A histidine, the second of an adjacent pair on one helix, lies where the first and third heavy-chain loops of an antibody Fv meet their target, a tetratricopeptide repeat protein from Hortaea werneckii. Every structure and outcome here is a model's prediction, untested by experiment.

Target: MPSFLNPHPFRTSTTPKKSPPQQPPKLSSAHIDLWEHAALLYHHFEWHSAIETFQHLFHTLPTSSAEARTRCLLNAGIIQARLGDYALAAQTLEDAARTDAD

Starting design: VH: QVHLVQSGAEVKKPGASVKVSCKASGYTFTDDPIHWVRQAPGQRLEWMGWILPSAGSTRYSQKFQDRVTITRDTSASTAYMELSSLRSEDTAVYYCALHIVDEDGKVLIIWGQGTMVTVSS VL: DIVMTQSPDSLAVSLGERATINCKSSQNLLFKGENKSALAWYQQKPGQPPKLLFYWASTRASGVPDRFSGSGSGTDFTLTISSLQAEDVAVYYCHQGYDNPRTFGGGTKVEIK

Predicted structure:
Amino acid sequence: MPSFLNPHPFRTSTTPKKSPPQQPPKLSSAHIDLWEHAALLYHHFEWHSAIETFQHLFHTLPTSSAEARTRCLLNAGIIQARLGDYALAAQTLEDAARTDAD
Amino acid sequence: QVHLVQSGAEVKKPGASVKVSCKASGYTFTDDPIHWVRQAPGQRLEWMGWILPSAGSTRYSQKFQDRVTITRDTSASTAYMELSSLRSEDTAVYYCALHIVDEDGKVLIIWGQGTMVTVSS
Amino acid sequence: DIVMTQSPDSLAVSLGERATINCKSSQNLLFKGENKSALAWYQQKPGQPPKLLFYWASTRASGVPDRFSGSGSGTDFTLTISSLQAEDVAVYYCHQGYDNPRTFGGGTKVEIK
């Protein structure tokens, strides 16, 4: 039996994608578009750009959206660690912890 | 089977613009980026930018940032690359490439046939 | 920009013999947390678009014959054709996907001796 996986690369945008470590929180339409953009960048191995987009989204979200802001920083920090930028990752994850405490 | 068909060869004078089309068949534009890459005769490939067709969002190489515009028409399953203020150095074959990554992280890249753009005085 | 340097510029190899192509990047391409290098190899025949051979340095793309292999990590990478066939006459490019702008090597032309 040939051992090949035959995923369907022609599926629509509802097709499962490789996701960032943190799942999206409840977001407004404009903010979910930015989150999905970052997730697509991550899926396509554009990780520096994905980090930047999560950081941008963090700054765009209202401070009352503490959970969403925390998840943005968690994703950015975890991706930085996966790149091997450990000093940057540690700072970003510490910032996420401060955001969560609020 | 996914197939990218590009528009035909172009001959342009310096200072003009060119717009190359890239039509996908067997594929509905979704979340997979379409890249634009050029190759001058006898030279290496050079990345120009990409578009995510669903959102229309783009990223450009800084070298081309002020002269390149990448767009799409989702209803026509077609991406476009427009390069302005053409110079003789822009003489090249221009390719579109669809970068597909499945849920297991497996990569498939589909290339258009290329479009020769000649810029001569 | 990350500079990709290939060697040799051209290579003449007898049918059935081994061809070895080297690629060096000016920066480390390793995603350290994943232990994978963002390096791809492309084959390009005259008048044709490139064809992906390998990504992540050593992961074989669909439909690529077993005689091709990719190896290396970090900054030094190798594409090997263990037994050159007539259809392998082409220019080979390495390509980094680590950061934008994505950049290609200068190419290695492989010919039959």

That histidine is target H44. Numbering is sequential along each chain, and each design modifies the incumbent, the best so far.

Heavy L52 rests against target H37, while light Y98 packs against and hydrogen-bonds to target H48. Would heavy L52Q with light Y98G mature affinity? No, predicted affinity erodes. No reliable pose emerges, perhaps because both histidines lose nonpolar cover.

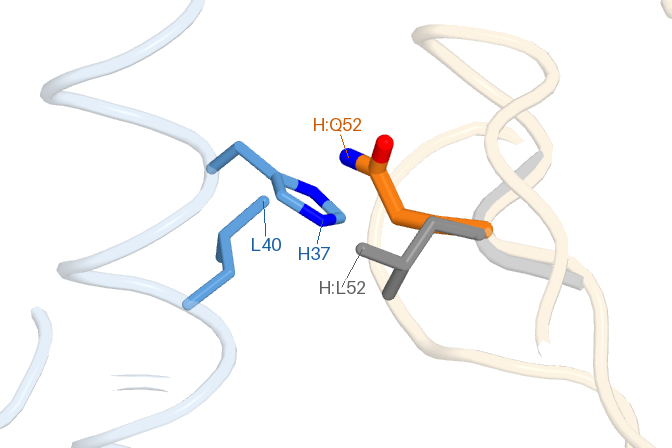
Heavy L52Q on the incumbent's pose near target H37 and L40, with the old side chain gray, the new orange and target residues blue. These views use one predicted model apiece and draw its polar contacts as dashes; the text counts only contacts that most of the models share.

Heavy G26 has no steady contact, heavy D31 touches target L40, and light G33 bonds backbone to backbone with target R82. How do heavy G26M, heavy D31G and light G33V fare together? Worse, in the model. The pose is uncertain; branched valine may resist a backbone shape that glycine allows.

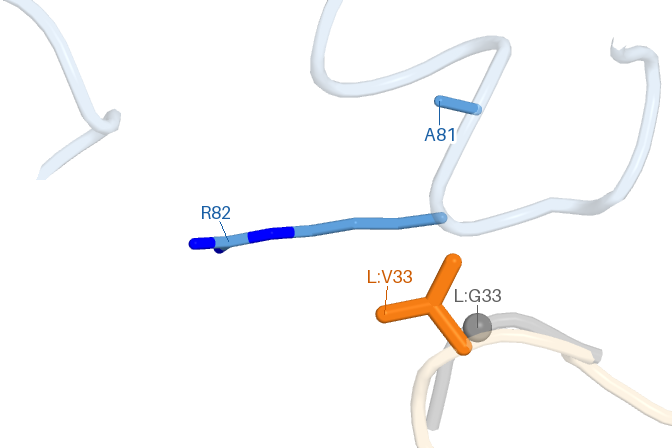
Light G33V on the incumbent's pose, beside target A81 and R82.

Heavy V101 nestles against target H43, H44 and F45, its backbone bonding to H43. Light K32 touches target G84 and pairs backbones with L83. Do heavy V101H and light K32L make binding tighter, looser or the same? Looser, by prediction. The complex is unresolved, but histidine could be too bulky or polar for valine's niche.

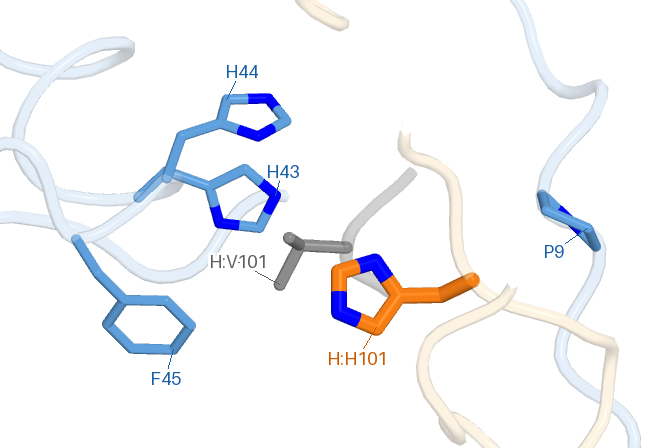
Heavy V101H on the incumbent's pose, among target P9, H43, H44 and F45.

At those same contacts, do heavy V101L and light K32F make a better or worse binder? A worse one, as computed. Again no pose is dependable. Leucine keeps valine's nonpolar character, so shape may matter, though the light substitution could also be responsible.

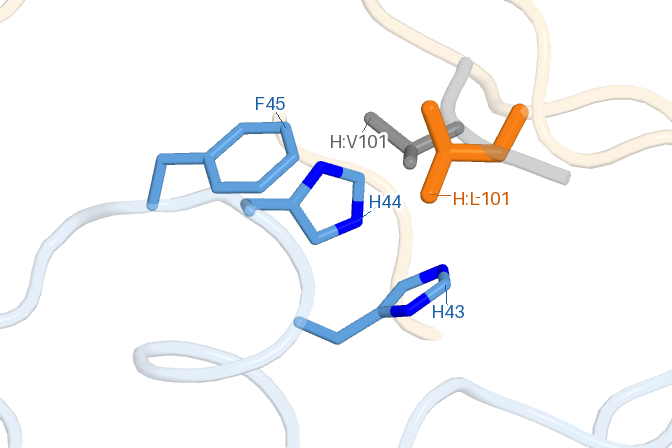
Heavy V101L on the incumbent's pose, by target H43, H44 and F45.

Heavy H99 hydrogen-bonds to target H44, while heavy G26 has no regular partner. Is binding lower or higher after heavy G26M and H99S? Lower, the model says. It cannot place the antibody confidently; serine may leave a gap, or methionine may distort its loop.

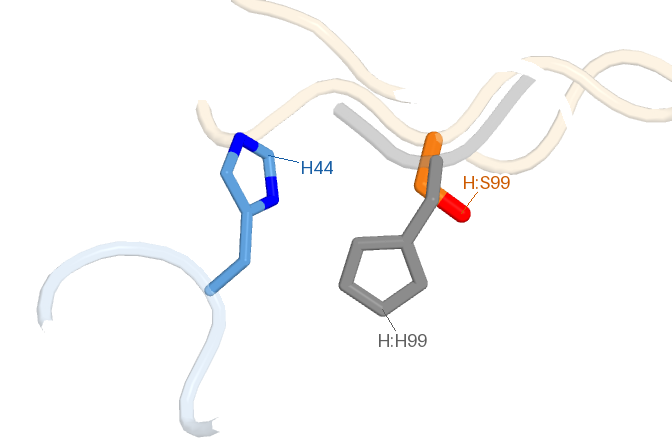
Heavy H99S on the incumbent's pose, facing target H44.

Light F31 lies against target W47 and L83. Does light F31S, paired with G26R at that noncontacting heavy position, give a stronger or weaker binder? A weaker one is predicted. No trustworthy pose results, and serine probably cannot cover this hydrophobic patch.

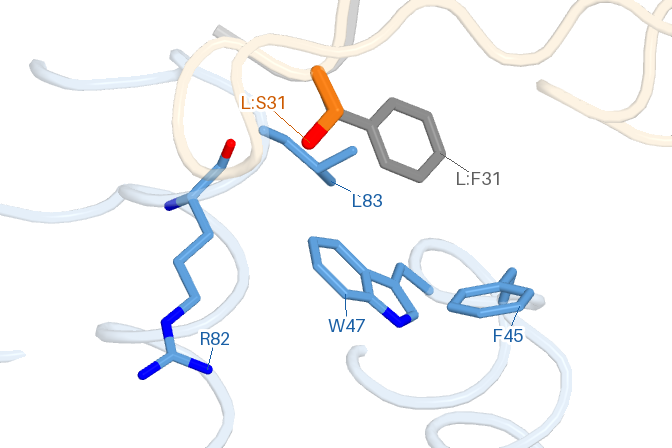
Light F31S on the incumbent's pose, near target F45, W47, R82 and L83.

Heavy V107 grazes target F45, light E34 touches target W47 and salt-bridges R82, and light D99 meets target H48. Would heavy V107G with light E34D and D99S improve affinity? No, modelled affinity falls. The pose is unclear, but all three side chains shrink and may fall short of their partners.

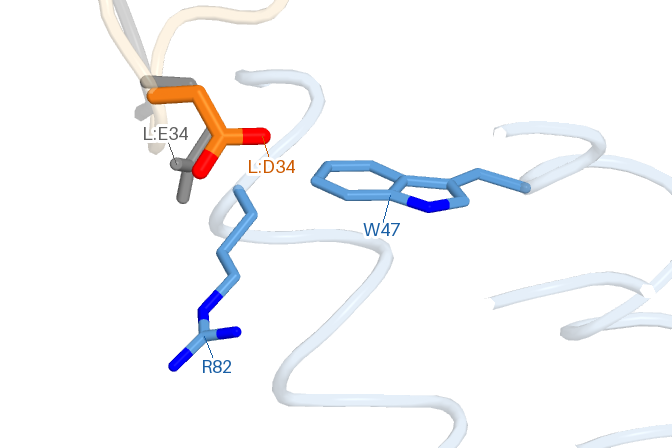
Light E34D on the incumbent's pose, with target W47 and R82.

Heavy P33 sits against target H44, and light D99 against target H48. How does heavy P33L with light D99N compare? Far better in the prediction, and it becomes the incumbent. Leucine keeps the H44 contact, while asparagine adds a hydrogen bond to H48. Heavy A55 and S57 gain packing on target H37, although heavy H99 loses its bond to H44. A closer fit around the histidines plausibly helps, but neither substitution can be credited alone.

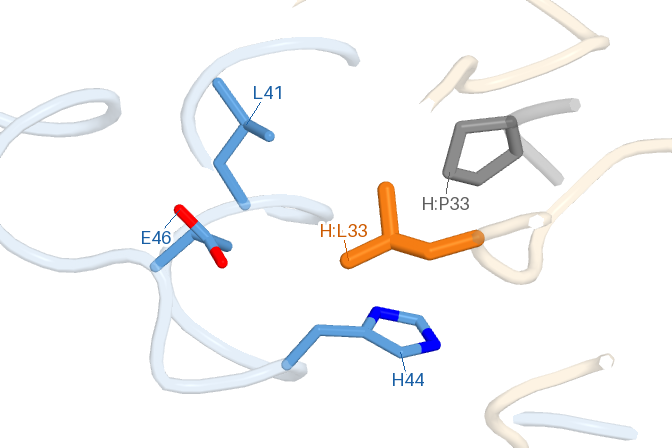
Heavy P33L beside target L41, H44 and E46.

Light K32 now pairs backbones with target R82 and touches G84 and Y86; light G97 only brushes target F45. What is the verdict on light K32Y with G97L? Much tighter predicted binding, so both carry forward. Tyrosine keeps the backbone bond and lies along target R82, L83 and G84, while leucine packs against F45. As the pose shifts, heavy V107 also meets F45, heavy D102 bonds through its backbone to target H43, and light F31 reaches target Y42, at the expense of some packing on H37 and L40. Burying F45 is a likely benefit. Since light position 32 accepts a ring here, heavy V101 becomes the likelier source of trouble when those two positions changed together.

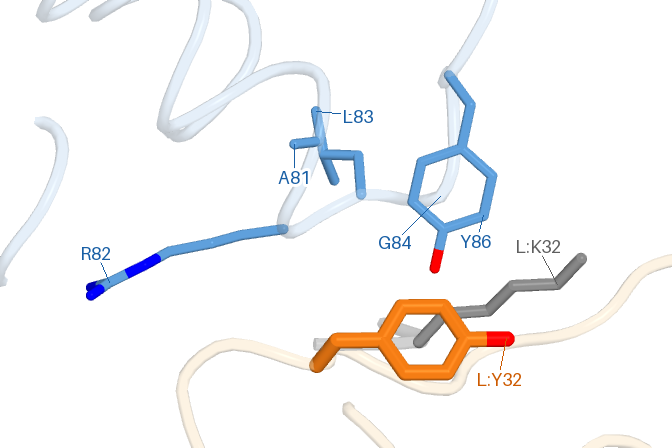
Light K32Y alongside target R82, L83, G84 and Y86.

Heavy S54 has no steady contact, heavy H99 now skims target H44, and light L30 skims target R82 and L83. Do heavy S54R, heavy H99Q and light L30F yield a better or worse binder? A better one in the model, and the new incumbent. Glutamine packs against H44 and bonds to its backbone, whereas the arginine and phenylalanine make only glancing contacts. Heavy I100 and D102 reach target F10, and heavy L52 regains target L40, while light Y32 leaves L83. Glutamine's flexible amide seems the likeliest contributor, though it is not tested alone.

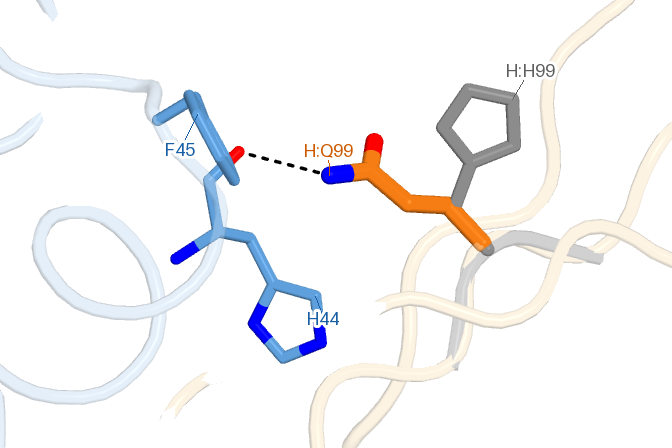
Heavy H99Q by target H44 and F45, with the old binder laid onto the new pose.

Heavy G105 lies just within reach of target K18 and H43, and heavy L108 contacts target F10. Does binding rise or fall with heavy G105N and L108F? It is predicted to fall. Asparagine packs against K18 and phenylalanine keeps F10, but heavy D102 loses its backbone bond to H43. The added bulk may unsettle the third heavy loop.

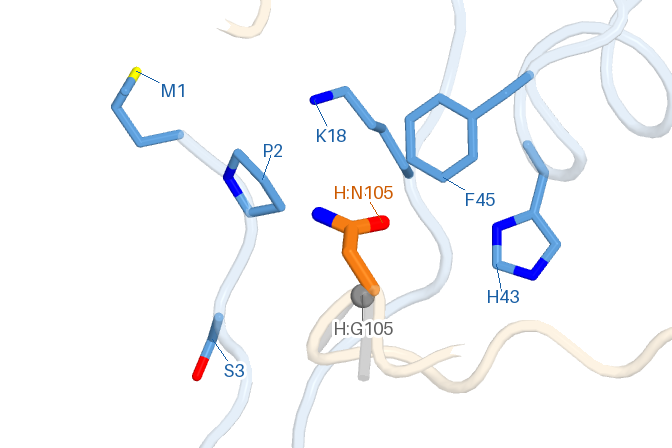
Heavy G105N near target K18, H43 and F45.

Heavy Q99 packs against target H44 and bonds to its backbone; light L97 covers target F45. Is the design with heavy Q99R and light L97G stronger or weaker? Far weaker, as modelled. Arginine keeps the bond but loses the packing, and glycine scarcely reaches F45. Despite some new packing elsewhere, heavy D32 and D102 lose their bonds to target H44 and H43. Loosening the fit around H44 and F45 probably explains the drop.

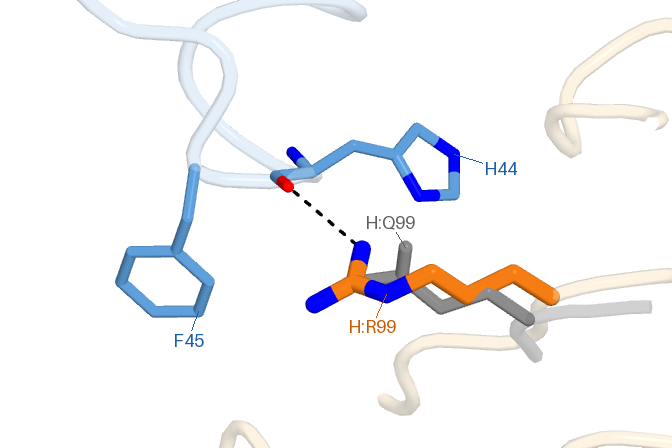
Heavy Q99R next to target H44 and F45.

Heavy R54 grazes target E36 and L40, while heavy E103 touches target R11 and S13 and pairs backbones with K17. Would heavy R54K with E103Y mature affinity? No, predicted affinity stays about flat, and the incumbent remains. Lysine only brushes E36, tyrosine only brushes target M1 and H43, and the third heavy loop loses its packing on target F10. These contacts with the target's amino-terminal loop apparently contribute little.

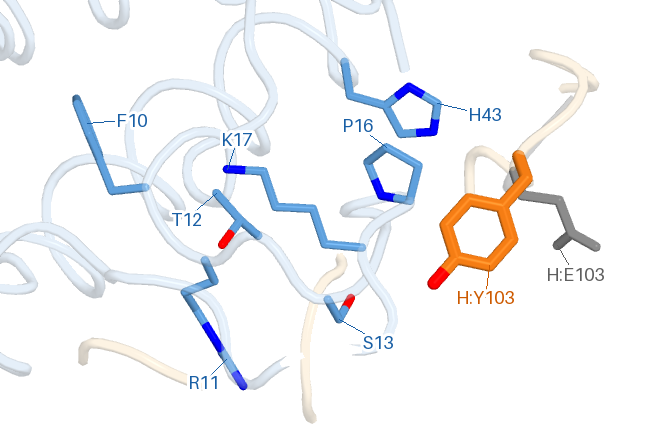
Heavy E103Y among target F10, R11, S13, K17 and H43.

Heavy L33 contacts target H44, and light Y32 lies along target R82 and G84, bonding to R82's backbone. How do heavy L33R and light Y32K fare? Far worse, by computation. No convincing pose appears. Lysine already sat at light position 32 in a well-defined complex, which casts suspicion on burying arginine's charge beside H44, though losing tyrosine may also hurt.

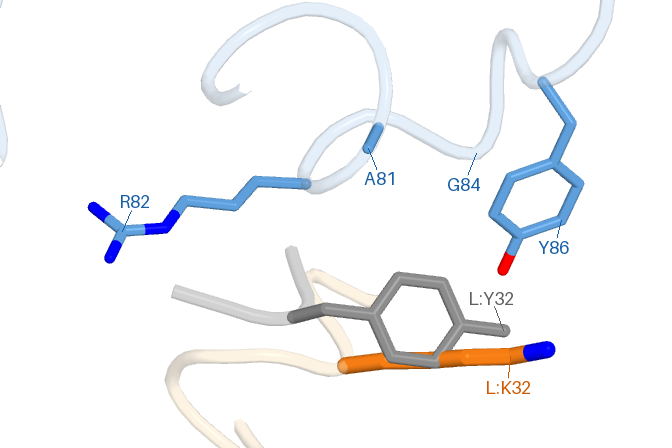
Light Y32K on the incumbent's pose, near target A81, R82, G84 and Y86.

Heavy S57 hydrogen-bonds to target H37, and heavy E103 meets target R11, S13 and K17. With heavy S57N and E103T, is binding tighter, looser or the same? About the same in the model, so neither is kept. Asparagine merely grazes target L41, and threonine R11 and H43. Both original hydrogen bonds seem dispensable.

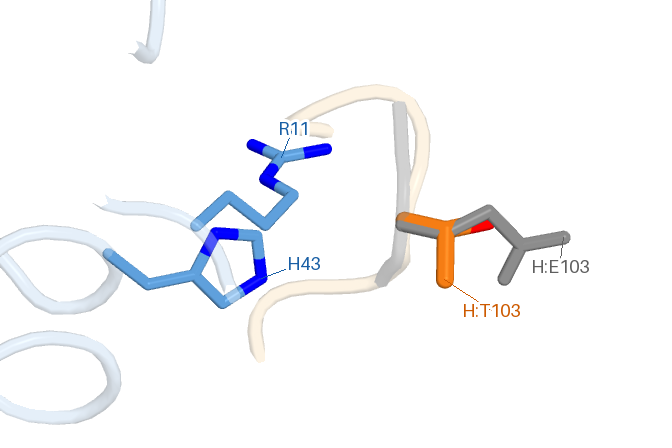
Heavy E103T near target R11 and H43, with the old binder laid onto the new pose.

Heavy L33 meets target H44, and light F31 spans target Y42, W47, R82 and L83. Do heavy L33F and light F31L make a better or worse binder? A worse one, the model predicts. The heavy phenylalanine adds contact with target L40 and L41, but the light leucine retains only W47 and L83. The bond to target H37 and some F10 packing also disappear. The light position probably needs its broad ring, though the heavy ring could be crowding the site.

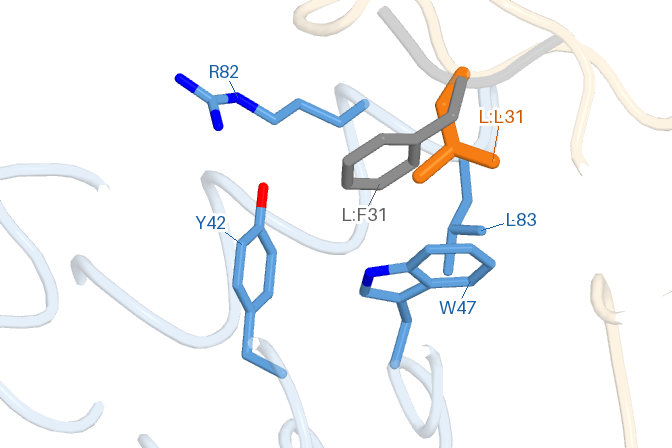
Light F31L facing target Y42, W47, R82 and L83.

The overall best design carries heavy P33L, S54R and H99Q with light L30F, K32Y, G97L and D99N. It has a confidently modelled interface and is predicted to bind far better than the start.

Final design: VH: QVHLVQSGAEVKKPGASVKVSCKASGYTFTDDLIHWVRQAPGQRLEWMGWILPRAGSTRYSQKFQDRVTITRDTSASTAYMELSSLRSEDTAVYYCALQIVDEDGKVLIIWGQGTMVTVSS VL: DIVMTQSPDSLAVSLGERATINCKSSQNLFFYGENKSALAWYQQKPGQPPKLLFYWASTRASGVPDRFSGSGSGTDFTLTISSLQAEDVAVYYCHQLYNNPRTFGGGTKVEIK

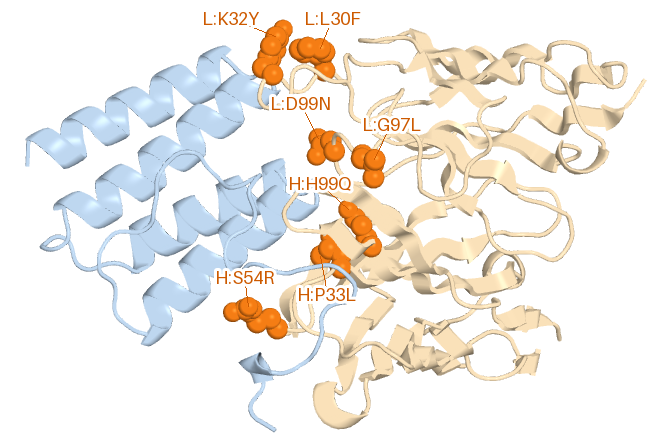
The final complex, with the target pale blue, the binder pale orange and side chains that differ from the start as orange spheres.

The predictions favor a close, mostly uncharged fit around target H43, H44 and F45: leucine at heavy 33 and light 97, compact valine at heavy 101, and glutamine at heavy 99 to reach the H44 backbone. They favor aromatic rings at light 31 and 32, over target W47 and the stretch from R82 to G84, and light Y98 and N99 for packing and hydrogen bonds at target H48. At the polar edge, heavy R59 and light R102 form salt bridges with target E52 and E46, although neither is varied.

Heavy 54, 57 and 103 appear tolerant. Because substitutions always come in groups, the cautions are inferences: avoid arginine beside target H44, added bulk at heavy 101, 105 and 108, and small side chains that uncover target F45, W47 or H48.